# Mutating an antibody Fv against a bacterial DUF3224 domain-containing protein

Target, a bacterial DUF3224 domain-containing protein: MNAKGTFTIEFRPEPPLDQADGITLARMSGDKRFSGPLEAESAVHMLSARASEHDSAAYVAIERVVGTLGGKRGSFVLVHRGVSDRGQLALTVAVVPDSGTGALRGLSGEMAIAIEDGAHHYDFEYSLPS

Starting Fv (heavy chain H: and light chain L:, each numbered sequentially): VH: QVQLQESGAELVRPGASVKLSCKASGYTKYNEGFNWVKQRPGQGLEWIGNIDLRRGRANYNQKFKDKATLTVDKSSNTAYIQLSSPTSEDSAVYYCTRYIFFRYYWGQGTTLTVSA VL: DIQLTQSPALMSASPGEKVTMTCSASSSVFGVYWYQQKPRSSPKPWIYLAFYLASGVPARFSGSGSGTSYSLTISSMEAEDAATYYCQQKKDDPVTFGGGTKLELK

A model of the two together, with the target as the first chain:
């Protein structure tokens, strides 16, 4: 099954956890609002590292998404892992196993994220038990 | 390795249309498109607008919507700004920028001089 | 539109002095971006998301603030720090910049 739509995100940056020798470690939190077949809100928690000399970076994030997916109400958790090797990005965003609740119990899937037309887009490929 | 390479300085007569370019290298999936910023001699910075590389949709600062036209060429990863009917008010340095992973990356700027 | 007001517009400092300049937003933003610009040069990214030093920025620089009020601080002024500093927001279109703070060496 597939759900495509947009989201907005409001980050709350914090002072760096560590910043020396061209390396920055940071923690951020944010609020997301998803629109489309996924109509939901989430709180996202992110840790990141940036190596400024060559613009390499990484982040991990966890967010609990609460709302409806394809008309089914519940919640689930997404885990993010992103690594940029001098601008070459590898990103995975996936449902944490067994994190689905309510009508979303048993949810699995992966989400692709893109910035297009001045907006953040999601492309969520998912499965639910019958 | 995010890099923005802007076109060279331009000298144009009033009214002669001019088109400036900005070629990007590096990964683009998570940028918010190309932005254009104007700076007149001795003045501050003004955002002109942005354009999404994939669909070519532009959003303009209202101040510039009748002056500037933003376009992109996806095959060359290049953004353009075209200035209609240039006057001396359009003499400035024009910068392209990109937003990637919470940071802005800037080109070196292109100086446009509109002759008197 | 979100207006950014930088204060002071002009200031000077002697080597070794602590320097603080401010950027006030007309409504809440998600951090600001600071740029350093020297004469005949392009703006250089200096501080991003209110707090984080851009590549090559000396550790004597720091950023602070939240909501509508942000500051850039130099713990000990050096001659090379004389420049104009701009702040920027990206929360809302149009993206806007402050009018700048010109910092001169006394």
């Amino acid at each position: 099954m597939n759900a495509k739509g947009t989201f907005t995100i409001e980050f709350r940056p914090e002072p760096p956890l560590d910043q020396a020798d061209g390396i920055t470690l940071a923690r951020m939190s944010g609020d997301k609002r998803f629109s489309g077949p996924l109509e939901a809100e989430s709180a996202v928690h992110m840790l990141s590292a940036r190596a400024s000399e060559h613009d390499s970076a990484a982040y991990v994030a966890i967010e609990r998404v609460v709302g409806t997916l394809g008309g089914k109400r519940g919640s689930f958790v997404l885990v993010h892992r992103g690594v940029s090797d001098r601008g070459q990005l590898a990103l995975t965003v996936a449902v944490v196993p067994d994190s689905g609740t309510g009508a979303l119990r048993g949810l699995s899937g992966e989400m692709a994220i893109a910035i297009e037309d001045g907006a953040h887009h999601y492309d969520f490929e998912y499965s639910l038990p019958s | 390795q995010v890099q923005l390479q802007e076109s060279g300085a331009e000298l144009v007569r009033p009214g002669a249309s001019v088109k400036l370019s900005c070629k990007a290298s590096g990964y683009t999936k998570y940028n918010e498109g190309f932005n254009w910023v104007k700076q007149r001699p001795g003045q501050g910075l003004e955002w002109i607008g942005n354009i999404d590389l994939r669909r070519g949709r532009a959003n303009y600062n209202q101040k510039f919507k009748d002056k500037a036209t933003l376009t992109v060429d996806k095959s060359s990863n290049t953004a353009y700004i075209q200035l209609s009917s240039p006057t001396s008010e359009d003499s400035a340095v024009y910068y392209c920028t990109r937003y990637i992973f919470f940071r802005y990356y800037w080109g070196q700027g292109t100086t446009l001089t509109v002759s008197a | 539109d979100i207006q950014l007001t930088q204060s002071p517009a002009l200031m000077s400092a002697s080597p070794g002095e602590k320097v603080t300049m401010t950027c006030s937003a007309s409504s809440s933003v998600f951090g600001v971006y600071w740029y350093q610009q020297k004469p005949r040069s392009s703006p250089k990214p200096w501080i991003y998301l209110a707090f984080y030093l851009a590549s090559g920025v000396p550790a004597r620089f720091s950023g602070s603030g939240s909501g509508t009020s942000y500051s850039l601080t130099i713990s000990s002024m050096e001659a090379e720090d004389a420049a104009t500093y701009y702040c920027q927001q990206k929360k809302d279109d149009p993206v806007t910049f402050g009018g700048g703070t010109k910092l001169e060496l006394k």

Every structure and binding outcome here came from prediction, not from measurement.

## 1. H:Y30F/H:R57W/L:Y52F

With H:Y30F/H:R57W/L:Y52F on the binder, predicted binding fell below that of the parent, the starting Fv, which was kept. In the parent, H:Tyr30 lay against target Leu89, and H:Arg57 grazed target Asp117. L:Tyr52 hydrogen-bonded to the backbone of target Glu14 while resting on target Pro16, Thr24, Ala26 and Met28. The mutant could not be placed reliably on the target, so its contacts offered no explanation, and no single mutation could be blamed.

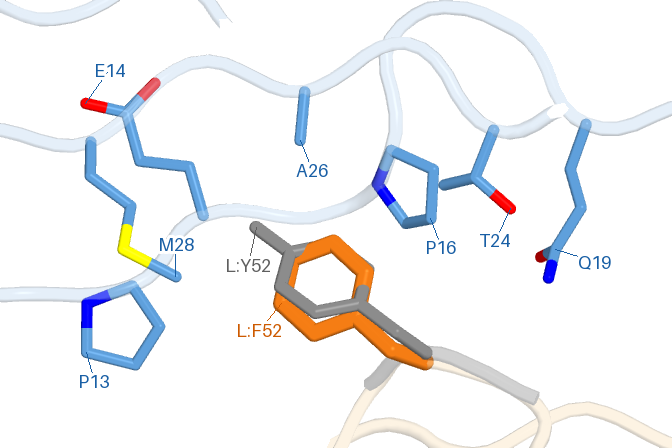
L:Y52F, with the old side chain gray, the new one orange, and target residues including Glu14, Pro16 and Met28 blue. The close-ups each come from a single predicted structure, whose polar contacts are dashed; the discussion ignores those that don't recur across predictions.

## 2. H:T28S

With H:T28S in place, the mutant was predicted to outperform the parent, and it became the new parent. Neither threonine nor serine made a lasting target contact from this CDR-H1 position, and H:Arg54 lost its packing against target Glu116. The contacts did not explain the gain.

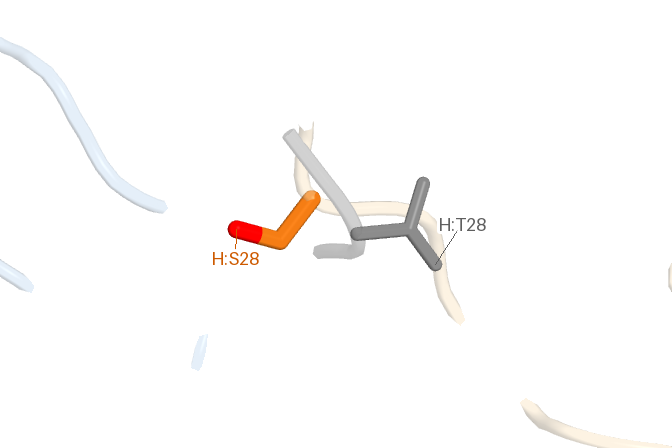
H:T28S, with no target residue near enough to be drawn.

## 3. H:Y105R

H:Y105R left the modelled hold on the target neither tighter nor looser, so the parent stayed. In CDR-H3, H:Tyr105 had leaned on target Asp55 and hydrogen-bonded to it. Arginine formed a salt bridge to the same carboxylate, apparently an even trade.

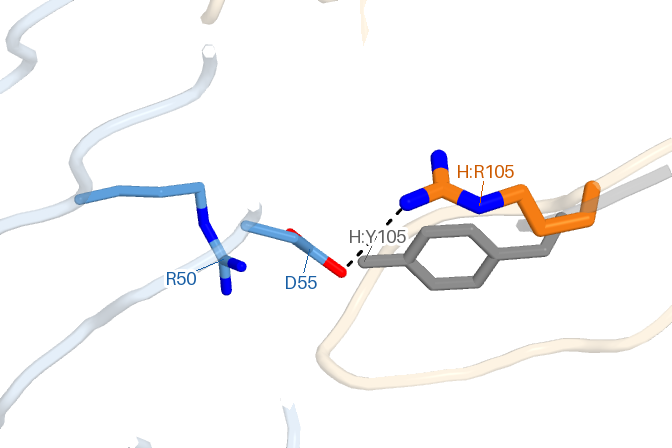
H:Y105R beside target Arg50 and Asp55.

## 4. H:D52G

The H:D52G mutant was computed to bind more tightly than the parent and was carried forward. H:Asp52, in CDR-H2, had hydrogen-bonded to the backbone of target Asp117, at the price of bringing like charges together. Glycine only brushed that residue, while nearby H:Arg54 gained packing and a salt bridge with target Glu116. Removing the side chain probably relieved crowding as well as repulsion at this acidic loop.

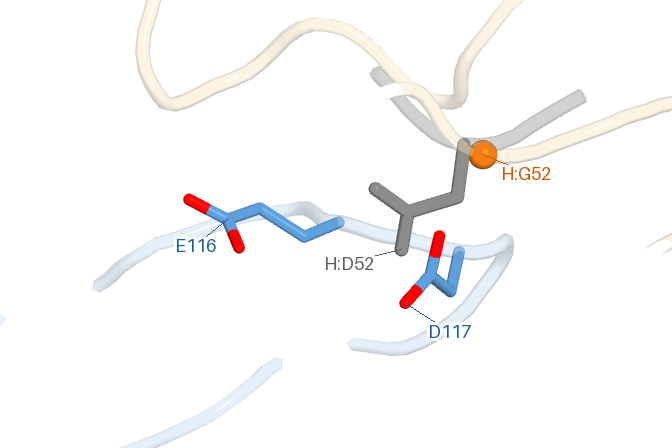
H:D52G beside target Glu116 and Asp117.

## 5. H:S28L/H:F102V

Carrying H:S28L/H:F102V, the modelled complex appeared less stable than the parent's, and the pair was dropped. H:Ser28 had skimmed target Gly87, and leucine found no steady partner. In CDR-H3, H:Phe102 had covered target Phe11, Met28 and Met46, whereas valine reached only Phe11. H:Phe101 also lost its backbone hydrogen bond to target Arg50 and its contact with target Ala57, and L:Tyr52 came off target Thr24. Valine was plausibly too small for this hydrophobic patch, though it was not tested alone.

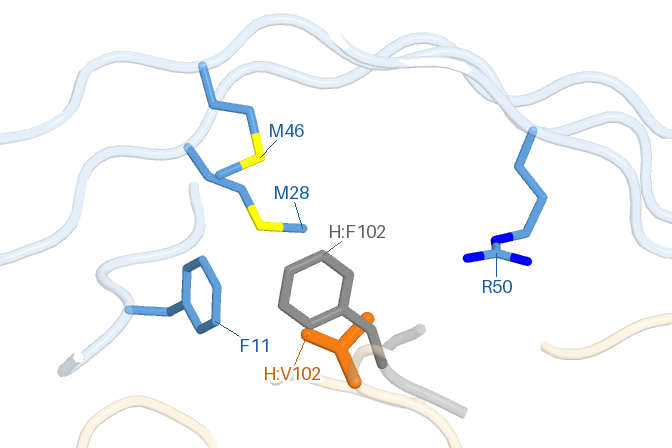
H:F102V with target Phe11, Met28, Met46 and Arg50.

## 6. H:Y30W/H:R103D/L:L53Y

Engineering in H:Y30W/H:R103D/L:L53Y made the Fv a looser predicted partner, and the parent stood. Tryptophan kept the contacts of H:Tyr30 with target Leu89, Leu91, Ile113 and Ile115, but lost the hydrogen bond to the Ile113 backbone.

The charge reversal at H:Arg103 exchanged a salt bridge with target Asp55 for one with target Arg50, previously an uncomfortably close like charge. L:Tyr53 engaged target Gln19 as leucine had. Elsewhere, H:Lys29 gained contact with target Leu89, and L:Tyr48 lost its hydrogen bond to target Arg50. The polar losses may have outweighed the gains, but the mutations' effects could not be separated.

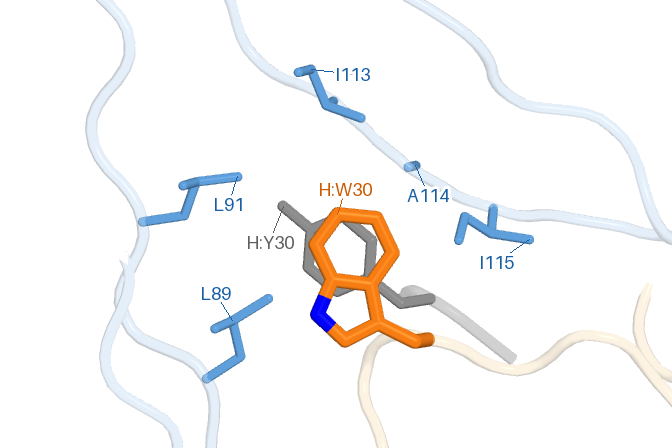
H:Y30W with target Leu89, Leu91, Ile113 and Ile115.

## 7. H:N31T/H:R54Y/L:Y52F

H:N31T/H:R54Y/L:Y52F brought predicted binding down relative to the parent and was not kept. H:Thr31, like the asparagine before it, hardly reached target Ile115. H:Tyr54 stayed against target Glu116 but could not replace arginine's salt bridge. L:Phe52, lacking the hydroxyl, lost the hydrogen bond to target Glu14, along with contacts to target Pro13 and Met28.

Meanwhile, H:Arg55 gained a backbone hydrogen bond to target Glu116, and H:Phe101 traded target Ala57 for Leu89. On this evidence alone, either the lost salt bridge or the lost hydrogen bond could have mattered.

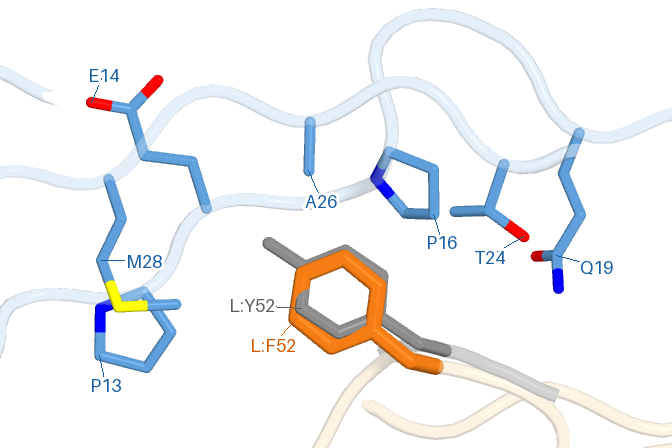
L:Y52F among target Pro13, Glu14, Pro16, Thr24, Ala26 and Met28.

## 8. H:R54G

With H:R54G, the mutant was predicted to match the parent, which was retained. Glycine gave up the packing and salt bridge with target Glu116, leaving only glancing contact with that residue and target Asp117. The bridge therefore seemed to be worth little, as often happens when the cost of desolvating charges offsets their attraction.

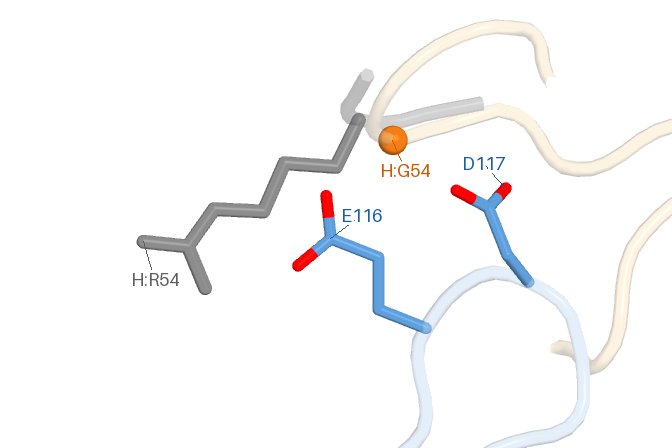
H:R54G beside target Glu116 and Asp117.

## 9. H:Y30N/L:F30Y

H:Y30N/L:F30Y tightened the predicted hold on the target, and this mutant became the parent. H:Asn30 made no steady contact, abandoning tyrosine's packing against target Leu89, Leu91, Ile113 and Ile115 and its hydrogen bond to the Ile113 backbone. In CDR-L1, L:Tyr30 lay on target Glu10 just as phenylalanine had.

H:Tyr27 gained contact with target Gly87, while H:Phe101 left target Ala57 and Tyr59. These changes, mostly losses, did not account for the improvement, and neither mutation could be credited alone.

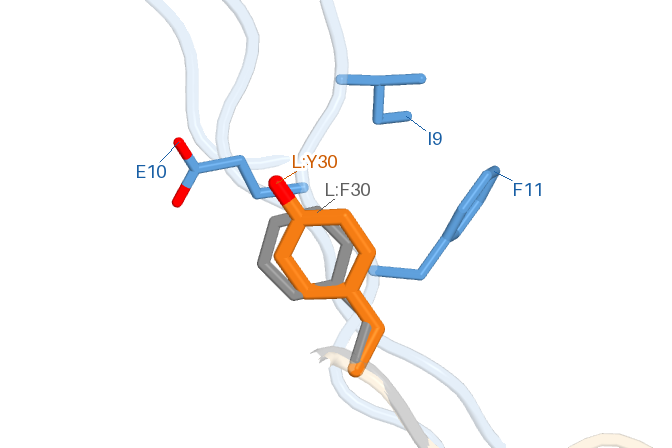
L:F30Y beside target Ile9, Glu10 and Phe11.

## 10. L:Y52F

The L:Y52F mutant was computed to bind far more loosely than the parent and was discarded. The CDR-L2 ring still sat on target Pro16, Thr24 and Ala26, but the hydrogen bond to the backbone of target Glu14 was gone. This mutation isolated the hydroxyl, which probably satisfied a backbone group partly shielded from water. Its absence may also have hurt mutants 1 and 7.

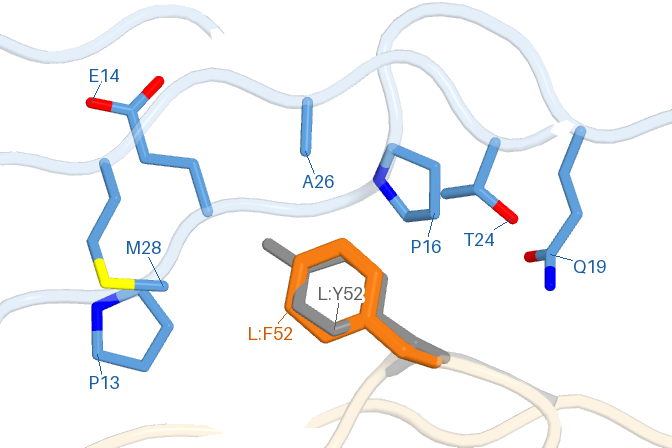
L:Y52F with target Glu14, Pro16, Thr24 and Ala26.

## 11. H:G52N

Carrying H:G52N, the predicted complex appeared less stable than the parent's, so glycine stayed. Asparagine pressed against target Asp117, which glycine had only grazed, and H:Tyr27 gained contact with target Gln88. Since neutral asparagine and charged aspartate both fared worse than glycine, repulsion was unlikely to be the whole story. The position seemed to need glycine's small size or backbone freedom.

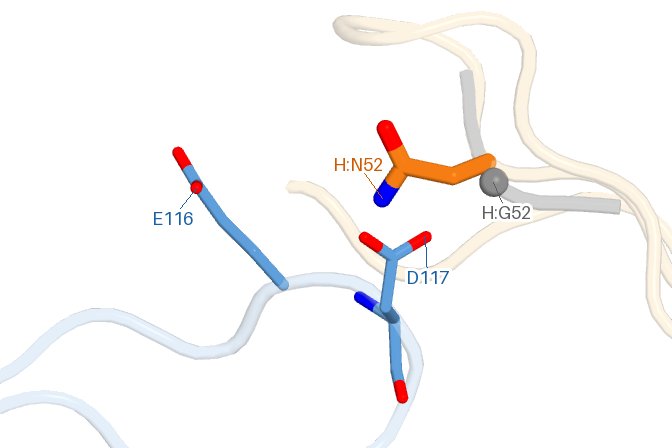
H:G52N beside target Glu116 and Asp117.

## 12. H:K29L/H:R54Y/H:R55S

Engineering in H:K29L/H:R54Y/H:R55S gave the target a tighter predicted partner, which became the parent. In CDR-H1, H:Leu29 settled against target Leu89, where lysine had made no steady contact. In CDR-H2, the arginines' salt bridges to target Glu116 disappeared. Instead, H:Tyr54 lay against target Glu116 and Asp117, hydrogen-bonding to the latter through its own backbone, and H:Ser55 bonded to target Asp117 through both backbone and side chain.

Close hydrogen bonding may have suited this loop better than long, flexible cations did, although the new hydrophobic contact could equally have mattered. H:R54Y had also appeared in the unsuccessful mutant 7, and its own contribution remained unresolved.

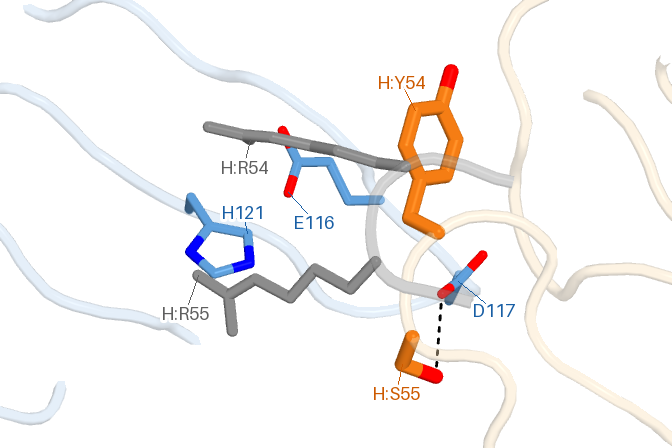
H:R54Y/H:R55S with target Glu116, Asp117 and His121.

## 13. H:Y105R

H:Y105R on the new parent left predicted binding flat and was not adopted. A salt bridge again replaced tyrosine's hydrogen bond and packing with target Asp55, and this time H:Phe102 lost contact with target Met28. As in mutant 3, either way of engaging the carboxylate seemed adequate.

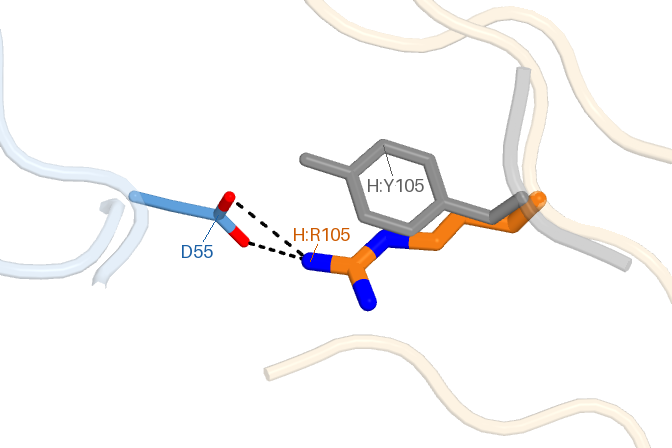
H:Y105R beside target Asp55.

## 14. H:Y105R/L:Y52F/L:D92L

Against H:Y105R/L:Y52F/L:D92L, the parent was predicted to be by far the better binder, and it was kept. H:Arg105 again paired with target Asp55, and in CDR-L3 neither L:Asp92 nor its leucine replacement made steady contact. L:Phe52 lost the hydrogen bond to target Glu14 and the contact with target Pro13, while L:Tyr48 lost its hydrogen bond to target Arg50. Given mutants 10 and 13, L:Y52F was the likeliest cause, though a cost from L:D92L could not be excluded.

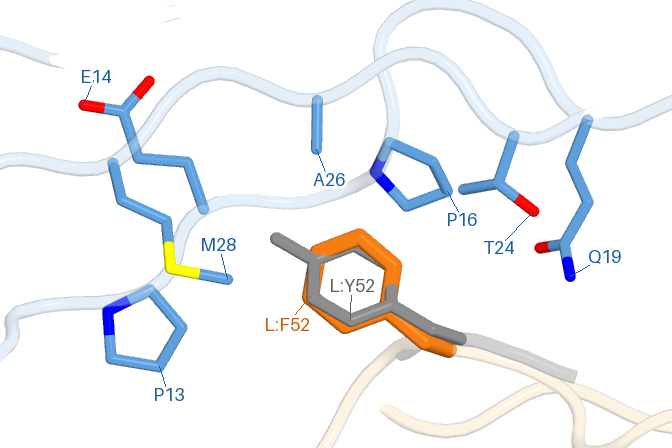
L:Y52F with target Pro13, Glu14, Pro16 and Met28.

## The resulting design and the target's preferences

Mutant 12 was the overall best, carrying H:T28S/H:K29L/H:Y30N/H:D52G/H:R54Y/H:R55S/L:F30Y. It was predicted to bind far better than the starting Fv, through a confidently modelled interface.

Its sequence: VH: QVQLQESGAELVRPGASVKLSCKASGYSLNNEGFNWVKQRPGQGLEWIGNIGLYSGRANYNQKFKDKATLTVDKSSNTAYIQLSSPTSEDSAVYYCTRYIFFRYYWGQGTTLTVSA VL: DIQLTQSPALMSASPGEKVTMTCSASSSVYGVYWYQQKPRSSPKPWIYLAFYLASGVPARFSGSGSGTSYSLTISSMEAEDAATYYCQQKKDDPVTFGGGTKLELK

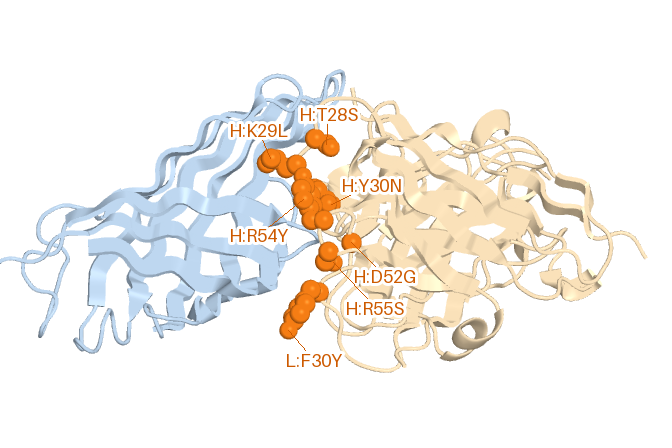
The whole final complex, with the target pale blue, the binder pale orange, and side chains that differ from the start as orange spheres.

Most clearly, the predictions favored keeping L:Tyr52, with its ring on the surface around target Pro16, Thr24 and Ala26 and its hydroxyl at the Glu14 backbone. Less directly, they supported a large hydrophobe, H:Phe102, over target Phe11, Met28 and Met46. Target Asp55 accepted either H:Tyr105 or arginine, and the best design also retained the pairing of H:Arg103 with target Asp55 and of L:Tyr48 with target Arg50.

Facing target Glu116 and Asp117, the predictions favored H:Gly52, with no evident need for a positive charge. Hydrogen-bonding H:Tyr54 and H:Ser55 were favored as a set with hydrophobic H:Leu29 against target Leu89. H:Ser28 and the H:Asn30/L:Tyr30 pair were preferred without a clear structural reason.

The changes to avoid, by these predictions, were removing the L:Tyr52 hydroxyl, putting aspartate or asparagine in place of H:Gly52 and, more tentatively, shrinking H:Phe102.